An antibody Fv against a flavodoxin-like protein from Actinomyces

The binder covers a patch of helices, strands and loops on its target, a flavodoxin-like domain-containing protein from Actinomyces. This surface mixes basic, acidic and nonpolar side chains with exposed backbone.

Target sequence: MATALIVVESYFGNTRLIAEAVAAGMIEGGVDTQVVDVSQAPSALPADLDLLVLGAPTHNRGLPTAVSRTKAREQAGSGEASPGIGEWLATTAIPASTDAAAFDTVISKGWLSGSAAKAIAKALQRHQGRRTSSVRSFVVTASKGPLADGEKTDAHSWGRELAASANGR

Starting Fv: VH: QVQLVQSGAEVKKPGASVKVSCKASGYTYRRVSFHWVRQAPGQGLEWMGYIRFYDGKTKYNEKFKGKATMTSDTSASTAYMELSSLRSDDTAVYYCARNQDGVFSGLQYWGQGTTVTVSS VL: DIVMTQSPSTLSASVGDRVTITCKASQSISDHLAWYQQKPGKAPKLLISDADLLRSGVPSRFSGSGSGTEFTLTISSLQPDDFATYFCQQFYDPPMTFGQGTKLEIK

Backbone model:
């Protein structure tokens, strides 16, 4: 049975909700999937991990920064300082056989929108030499949400697609 | 595993119109755009415009505004482009192309192209 | 309209050579640039998105670099399958213009 880990950075719960919907789709597709917050993610991954999925909210057209994380934590009522997906990726050993996918949450999707998922894909290539096999953006209606209609359904469907790909390897 | 299949080659006389179809197979995520690109014989690629799949919003290259009309049928997963008032310099291969959801700067999927020949 | 200028227009090279194709934008386009390969009678194939993201199924000898106004596509060791025409395309501002193309020919 293929195994997957979803590592998510989330401040208002919307990015976590997407991660959970993706995981549900992957589990339905027969892939053993765990979701962890980036603050609790390991610094080294199991050598037999088949798929790593990375998710973050888009802040200022990219990944959250120390400054933007501080602002988000204050607005969410969470005071704990911790590194985000960008910092985790820079220091984490990812096994050569592990495939990677990325997603983000954004307020809008357009040809000019930057995205955290694009930043994750570039970090994976730069730091790990890894191509990102699949990338998705999911829309929130405002900074604190909620998710736009249909985004959880689309996330679940993407989870099933990821599972099919992982099992076909 | 998206495939784009376009309608077949067309031979038309000046002044006629033609409608090219582009059918997507596989699951189509809601937030993708279909782009149309033309290539005249021996020439480079020319972007004509896009149509956003689920809401039908369009953006045209001004050069083709009034010449091209882009539509979509979401229930059939099909995009269309109609060219009107054809002239001999409209002879080209017309491609449809689509981005991968979440990838903005690149068209991952391409149709096989539709050759439109305009001759008197 | 943003003008994309490729150089050279034609490049002659031998198998095993390192080749570089450049694309210059008339204004900054950040990293909103794609590279395509096109063989005669075929649709273009996306090689690189977002200036430097290598697409799945594309050989690792291809790489992209650049941001702003100047971009490069590099083939580190040319193979027989690489003789084709290469295009860049900007996605910063409509119309999403292409470069004029670079024909890579066998020497």
């Amino acid at each position: 049975m293929a195994t997957a880990l979803i590592v998510v950075e989330s401040y208002f719960g919307n990015t976590r909700l997407i991660a959970e919907a993706v995981a549900a789709g992957m589990i339905e597709g027969g892939v053993d999937t765990q979701v962890v917050d980036v603050s609790q993610a390991p610094s080294a991954l199991p050598a037999d991990l088949d798929l790593l999925v990375l998710g973050a909210p888009t802040h200022n057209r990219g990944l959250p920064t120390a400054v933007s994380r501080t602002k988000a934590r204050e607005q969410a009522g969470s005071g704990e300082a911790s590194p985000g997906i960008g910092e985790w990726l820079a220091t984490t050993a990812i096994p050569a056989s592990t495939d990677a996918a990325a997603f983000d949450t954004v307020i809008s999707k357009g040809w000019l929108s930057g995205s955290a998922a694009k930043a994750i894909a570039k970090a994976l290539q730069r730091h790990q030499g890894r191509r990102t096999s699949s990338v998705r953006s999911f829309v929130v209606t405002a900074s604190k949400g909620p998710l736009a209609d249909g985004e959880k359904t689309d996330a679940h469907s993407w989870g099933r697609e990821l599972a099919a790909s992982a099992n076909g390897r | 595993q998206v495939q784009l299949v376009q309608s077949g080659a067309e031979v038309k006389k000046p002044g006629a119109s033609v409608k090219v179809s582009c059918k997507a197979s596989g699951y189509t995520y809601r937030r993708v755009s279909f782009h149309w690109v033309r290539q005249a014989p021996g020439q480079g690629l020319e972007w004509m415009g896009y149509i956003r799949f689920y809401d039908g919003k369009t953006k045209y290259n001004e050069k083709f505004k009034g010449k091209a009309t882009m539509t979509s049928d979401t229930s059939a997963s099909t995009a269309y482009m109609e060219l009107s008032s054809l002239r001999s310099d409209d002879t080209a291969v017309y491609y449809c192309a689509r981005n991968q959801d979440g990838v903005f700067s690149g068209l991952q999927y391409w149709g096989q192209g539709t050759t439109v020949t305009v001759s008197s | 309209d943003i003008v994309m200028t490729q150089s050279p227009s034609t490049l002659s090279a031998s198998v095993g050579d390192r080749v570089t194709i450049t694309c210059k934008a008339s204004q900054s386009i950040s990293d909103h640039l794609a590279w395509y390969q096109q063989k005669p009678g075929k649709a273009p194939k996306l090689l690189i998105s977002d200036a430097d993201l290598l697409r799945s199924g594309v050989p690792s000898r291809f790489s992209g670099s650049g941001s702003g106004t100047e971009f490069t596509l590099t083939i580190s060791s040319l193979q027989p399958d690489d003789f084709a025409t290469y295009f860049c395309q900007q996605f910063y501002d409509p119309p999403m213009t292409f470069g004029q193309g670079t024909k890579l020919e066998i020497k």

All structures and outcomes here are computed predictions, and none has been tested by experiment. Binder residues are marked VH or VL and numbered sequentially along each chain, and unmarked residues belong to the target. Each step mutates the reference, meaning the best design so far, and is compared with it.

Step 1. The mutation is R to T at VH position 30, in CDR-H1. The arginine forms salt bridges with E151 and D154 and hydrogen-bonds to the backbone of D149. If adopted, would it be worth keeping? Result: No, predicted binding declines, and the reference stays. Threonine makes no steady target contact, probably because it is short and uncharged beside this acidic patch.

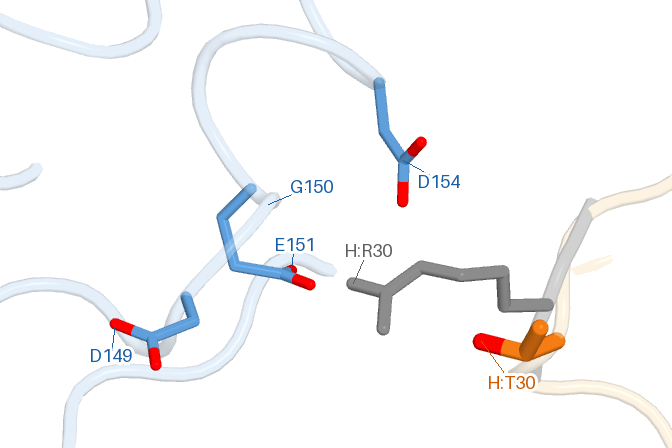
R to T at VH position 30, with the old side chain gray, the new one orange, and target residues D149, G150, E151 and D154 blue. In every panel, a dashed line is a polar contact in that particular model; a bond that most other predictions lack is treated as absent in the text.

Step 2. The mutation is D to E at VL position 50, in CDR-L2. The aspartate lies against K118 in a salt bridge, and its backbone hydrogen-bonds to K122. Is the variant predicted to bind more strongly or more weakly? Result: Far more weakly, in the prediction, so it is dropped. No reliable binding pose emerges. Since the charge is unchanged, the site may depend on aspartate's shorter reach.

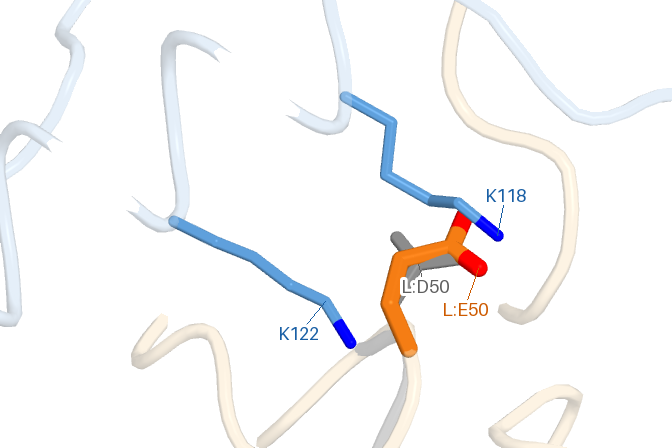
D to E at VL position 50, with target residues K118 and K122.

Step 3. The mutation is D to N at VH position 101, in CDR-H3, where the aspartate rests against R136. Does it affect binding? Result: It seems to: predicted binding improves, and this becomes the reference. Asparagine keeps the R136 contact and hydrogen-bonds to the backbone of S137, while VH R30 loses its salt bridges. The new bond to the strand may help, though the contacts do not settle the cause.

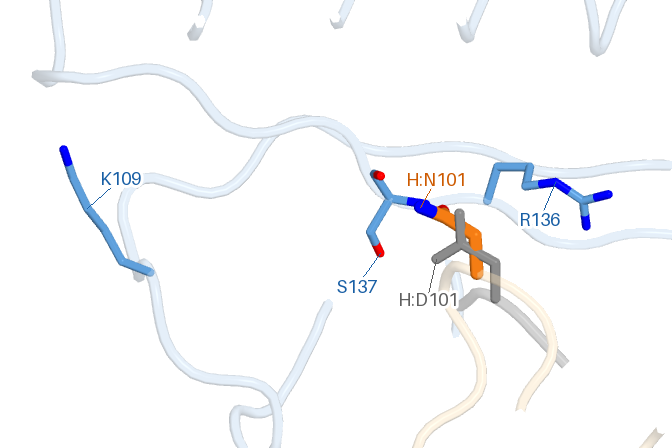
D to N at VH position 101, with target residues K109, R136 and S137.

Step 4. The mutation is D to Q at VL position 52, in CDR-L2. The aspartate forms a salt bridge with K122, and its backbone hydrogen-bonds to Q125. Does the variant lose or gain predicted affinity? Result: It is predicted to lose a great deal and is set aside. The binder can no longer be placed with confidence, plausibly because a neutral amide cannot replace the charge pairing with K122.

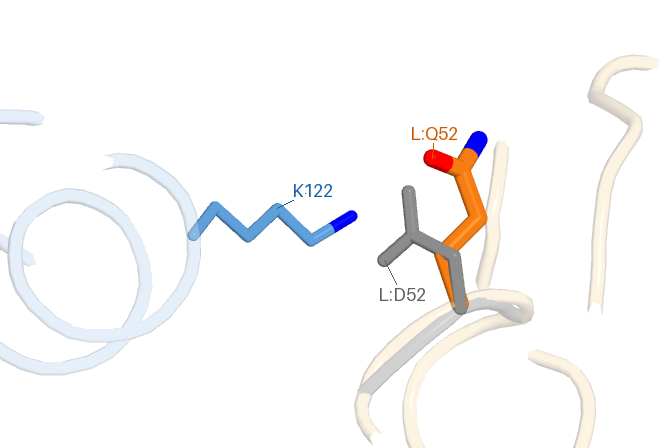
D to Q at VL position 52, with the variant laid onto the earlier design's pose beside target residue K122.

Step 5. The mutation is D to Q at VL position 31, in CDR-L1, where the aspartate forms salt bridges with K118 and K122. Suppose it were present: would the Fv become a poorer binder? Result: Yes, a far poorer one is predicted, and the reference stands. The pose becomes uncertain, which suggests that these helix lysines need an acidic partner here.

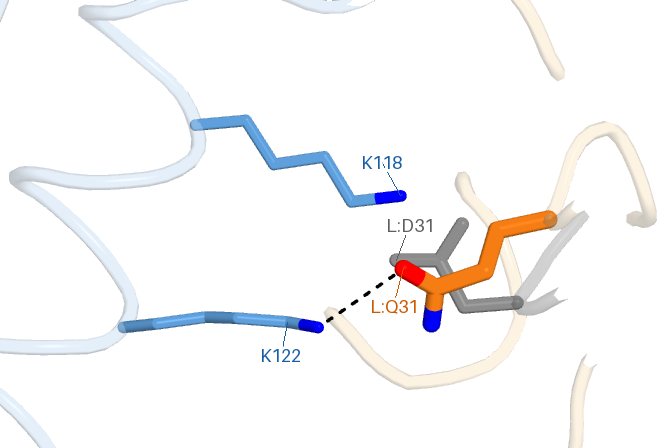
D to Q at VL position 31, with target residues K118 and K122.

Step 6. The mutation is N to E at VH position 101. The asparagine touches R136 and hydrogen-bonds to the S137 backbone. Might the variant be expected to bind more poorly? Result: No, similar binding is expected, and asparagine stays. Glutamate keeps only the R136 contact. VH R30 regains its salt bridge with D154, VH Y27 loses D154 and S157, and VH R31 nears the like-charged K109. These shifts may cancel, and negative charge alone does not seem to explain aspartate's poorer showing.

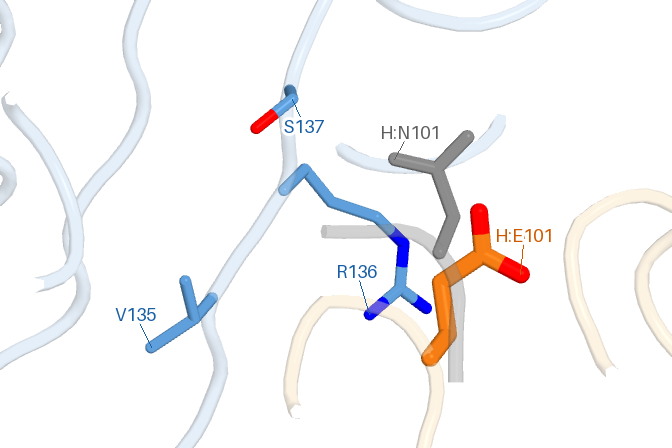
N to E at VH position 101, with target residues V135, R136 and S137.

Step 7. Two CDR-H3 mutations come together: G to P at VH position 102 and V to K at VH position 103. The glycine only grazes V135, R136 and S137, and the valine grazes V135. Would the pair be worth keeping? Result: Yes, predicted binding improves greatly, and both enter the reference. Proline just brushes W111. Lysine lies against V106 and S115 and hydrogen-bonds to S113 and the backbone of S108, G110 and G114. VH N101 now touches V135 and bonds to the side chain of S137 instead of its backbone. The target loop's oxygens plausibly suit lysine's ammonium group, while proline may stiffen CDR-H3, but neither mutation can be credited alone.

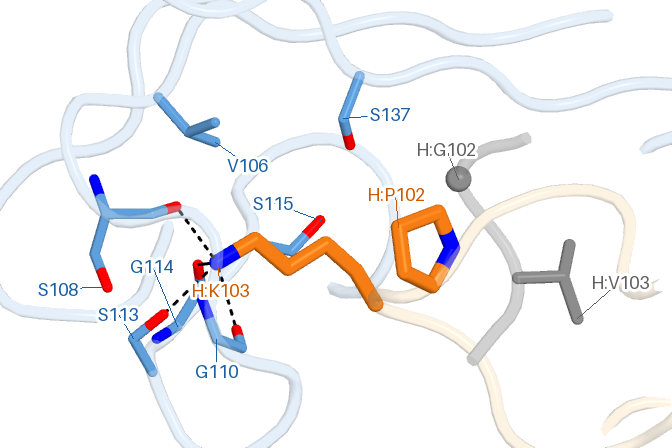
G to P at VH position 102 and V to K at VH position 103, with the old binder laid onto the new pose among target residues V106, S108, G110, S113, G114 and S115.

Step 8. The mutation is R to Y at VH position 31, in CDR-H1, where the arginine sits against K109 and V139. Is the variant a stronger or weaker binder in the prediction? Result: It is predicted to be stronger and becomes the reference. Tyrosine keeps those contacts and also touches and hydrogen-bonds to E151. VH Y54 meets K109 and VH K103 settles against G110, although some packing on D154 and the VH Q100 bond to V135 are lost. An uncharged ring probably suits the neighbourhood of K109 better than another positive charge.

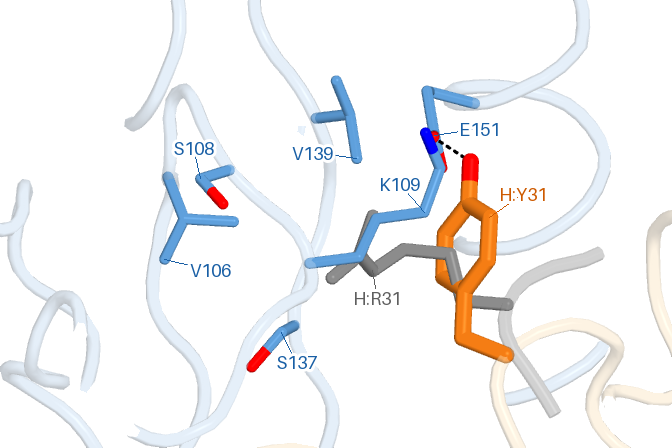
R to Y at VH position 31, with target residues including K109, V139 and E151.

Step 9. The mutation is H to K at VL position 32, in CDR-L1, where the histidine leans on L112. Does it alter how the Fv binds? Result: It doesn't appear to: predicted binding is about level, and histidine remains. Lysine hydrogen-bonds to the W111 backbone but sits near K118, so repulsion may offset the new bond.

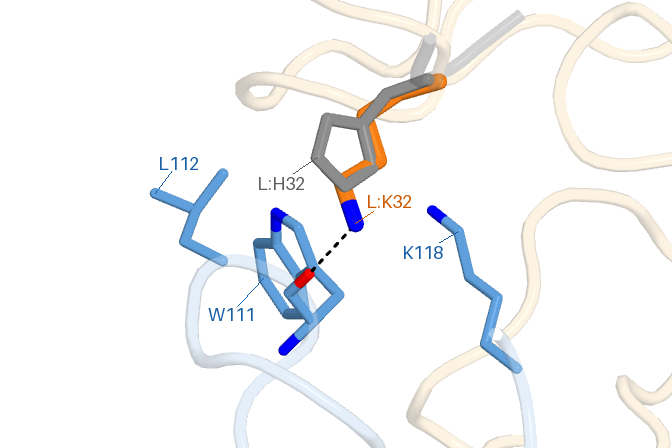
H to K at VL position 32, with target residues W111, L112 and K118.

Step 10. The mutation is Q to E at VH position 100, in CDR-H3, where the glutamine rests on V135. Is predicted affinity lost or gained? Result: Computed affinity falls, so glutamine stays. Glutamate hydrogen-bonds to the V135 backbone but no longer packs against that residue, and VH Y50 loses touch with W111. The lost packing may outweigh the bond.

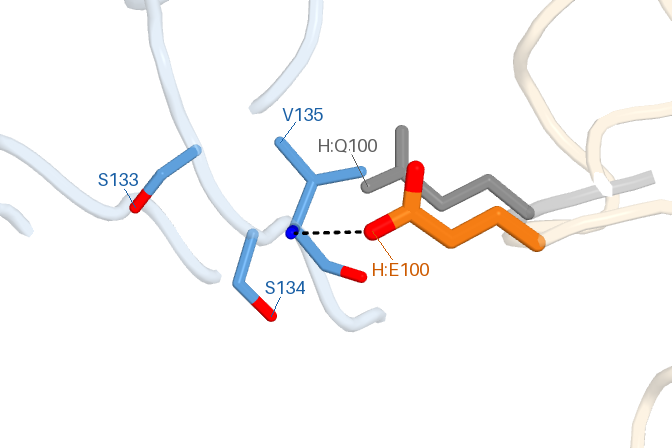
Q to E at VH position 100, with target residues S133, S134 and V135.

Step 11. The mutation is M to F at VL position 96, in CDR-L3, where the methionine contacts W111. With it present, would the Fv be a poorer binder? Result: No, it is modelled as about as good, and the reference is unchanged. Phenylalanine also lies against W111, while VH Y50 loses that contact. Either nonpolar side chain seems to serve beside the tryptophan.

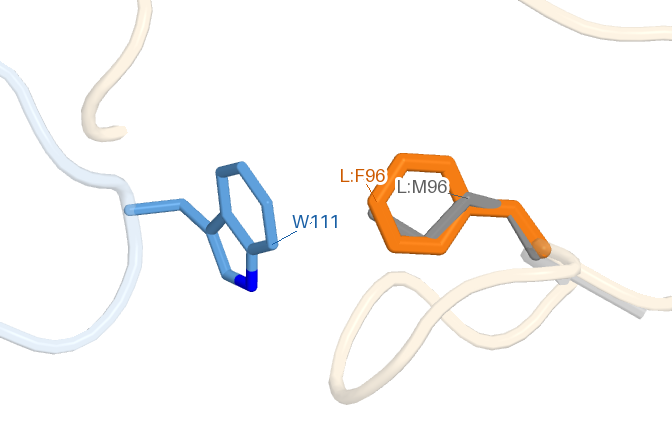
M to F at VL position 96, with target residue W111.

Step 12. The mutation is D to R at VL position 50, whose aspartate pairs with K118 and bonds through its backbone to K122. Might poorer binding be expected? Result: Yes, far poorer binding is expected, and aspartate is retained. No dependable pose is found. Arginine probably repels the lysines, and together with step 2 this suggests that both length and charge matter.

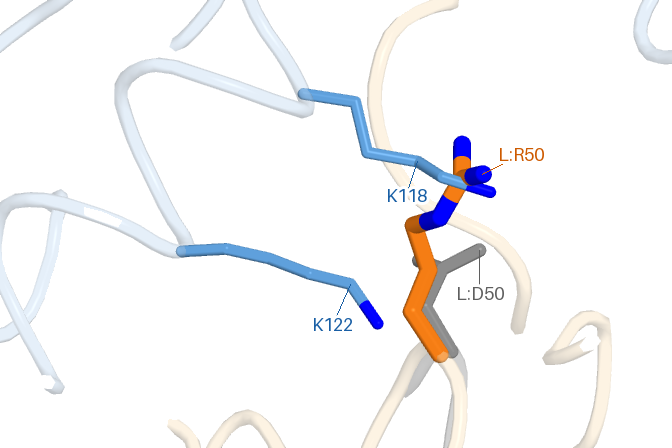
D to R at VL position 50, with the variant laid onto the earlier design's pose beside target residues K118 and K122.

Step 13. The mutation is K to P at VH position 103. The lysine touches V106, G110 and S115 and hydrogen-bonds to S108, G110, S113 and G114. Would this change be worth adopting? Result: No, predicted binding declines sharply, and lysine stays. Proline only skims L112 and K118, the pose shifts, and VH Y27 and VH Y29 lose contacts. Losing lysine's hold on the loop is a likely cause, though proline may also distort CDR-H3.

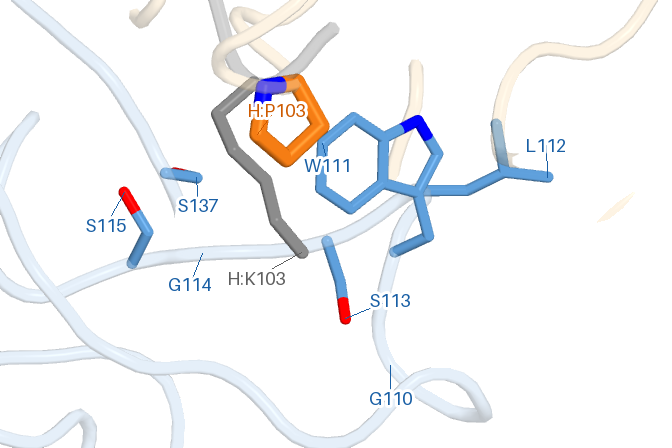
K to P at VH position 103, with target residues G110 through S115 and S137.

Step 14. The mutations are Q to E at VH position 100 and H to K at VL position 32, where the old residues touch V135 and L112 respectively. Is this variant predicted to be stronger or weaker? Result: Neither; its predicted binding is on par with the reference, which stays. Glutamate both bonds to and packs against V135, and lysine again bonds to the W111 backbone near K118. The packing lost in step 10 survives here, which may explain why glutamate now costs little.

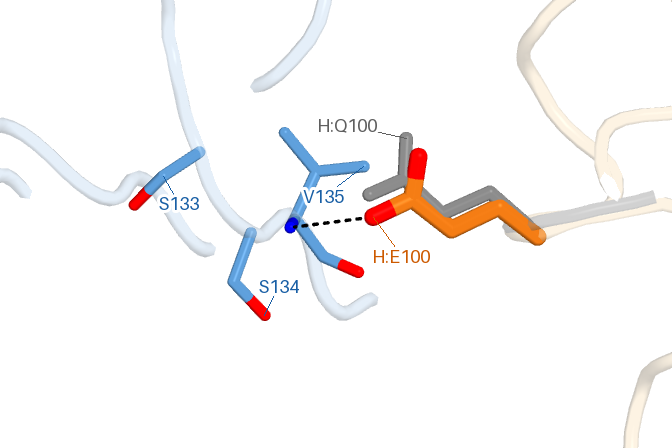
Q to E at VH position 100, one of the paired mutations, with target residues S133, S134 and V135.

Step 15. The mutations are R to Y at VH position 52, in CDR-H2, and M to F at VL position 96. The arginine has no lasting target contact, and the methionine touches W111. Do they affect binding? Result: They don't appear to: computed binding is similar, and neither is kept. Phenylalanine rests on W111, while tyrosine scarcely reaches it and so probably adds little.

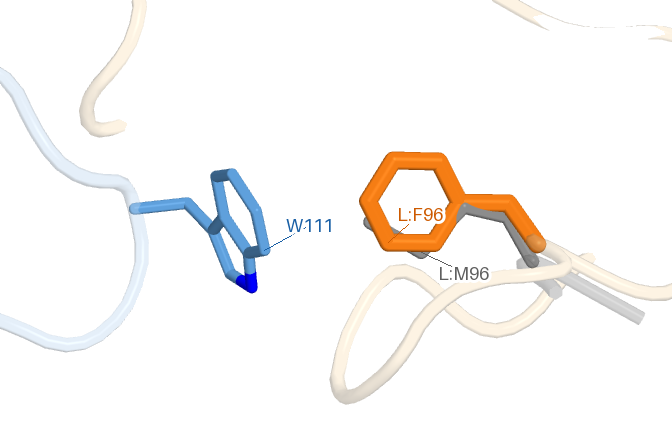
M to F at VL position 96, one of the paired mutations, with target residue W111.

Step 16. The mutation is L to F at VL position 53, in CDR-L2, where the leucine lies against A121, K122 and Q125. Does the variant gain or lose predicted affinity? Result: A large loss is predicted, and leucine stays. Phenylalanine touches the same residues, so its own contacts do not explain the drop. Elsewhere, VH Q100 loses V135, VH N101 loses its S137 bond, and VH K103 loses V106, while new contacts form with K118 and W111. The bulkier ring may nudge the Fv enough to unsettle CDR-H3.

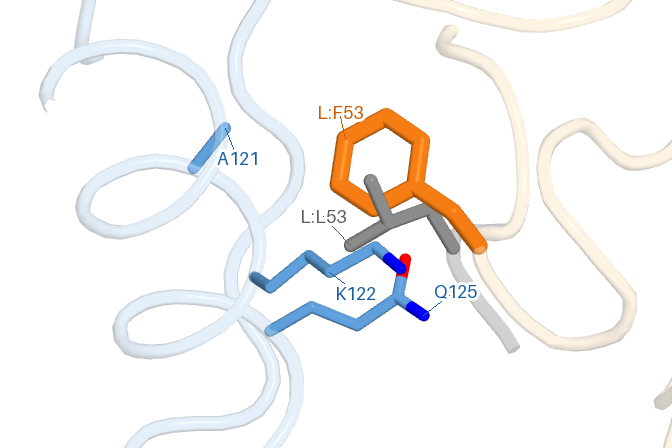
L to F at VL position 53, with target residues A121, K122 and Q125.

The best design overall is the reference from step 8, predicted to bind far better than the start, with a confidently modelled interface. Its mutations are all in VH: R to Y at position 31, D to N at position 101, G to P at position 102 and V to K at position 103.

Final Fv: VH: QVQLVQSGAEVKKPGASVKVSCKASGYTYRYVSFHWVRQAPGQGLEWMGYIRFYDGKTKYNEKFKGKATMTSDTSASTAYMELSSLRSDDTAVYYCARNQNPKFSGLQYWGQGTTVTVSS VL: DIVMTQSPSTLSASVGDRVTITCKASQSISDHLAWYQQKPGKAPKLLISDADLLRSGVPSRFSGSGSGTEFTLTISSLQPDDFATYFCQQFYDPPMTFGQGTKLEIK

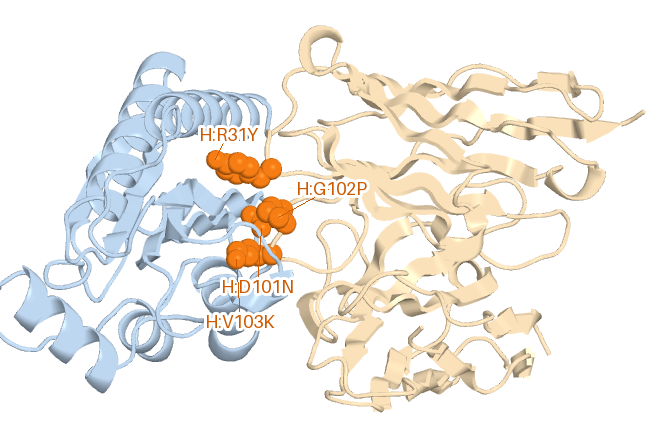
The whole final complex, with the target pale blue, the binder pale orange, and side chains that differ from the start as orange spheres.

What does this target want from a binder? Along the helix bearing K118 and K122, the predictions favor aspartates at VL positions 31, 50 and 52, with leucine at VL position 53. For the loop from S108 to S115, they favor lysine at VH position 103, accompanied by proline at VH position 102. Along the strand from V135 to S137, they favor glutamine at VH position 100 and asparagine at VH position 101, where glutamate does about as well when tried. Near E151 and D154, they favor arginine at VH position 30 and tyrosine at VH position 31. Beside W111, VL position 96 accepts either methionine or phenylalanine.

The predictions argue most strongly against replacing the VL aspartates with the longer acidic, neutral or basic side chains tried, putting phenylalanine at VL position 53, or exchanging VH K103 for proline. They also disfavor threonine at VH position 30, aspartate at VH position 101 and, on its own, glutamate at VH position 100.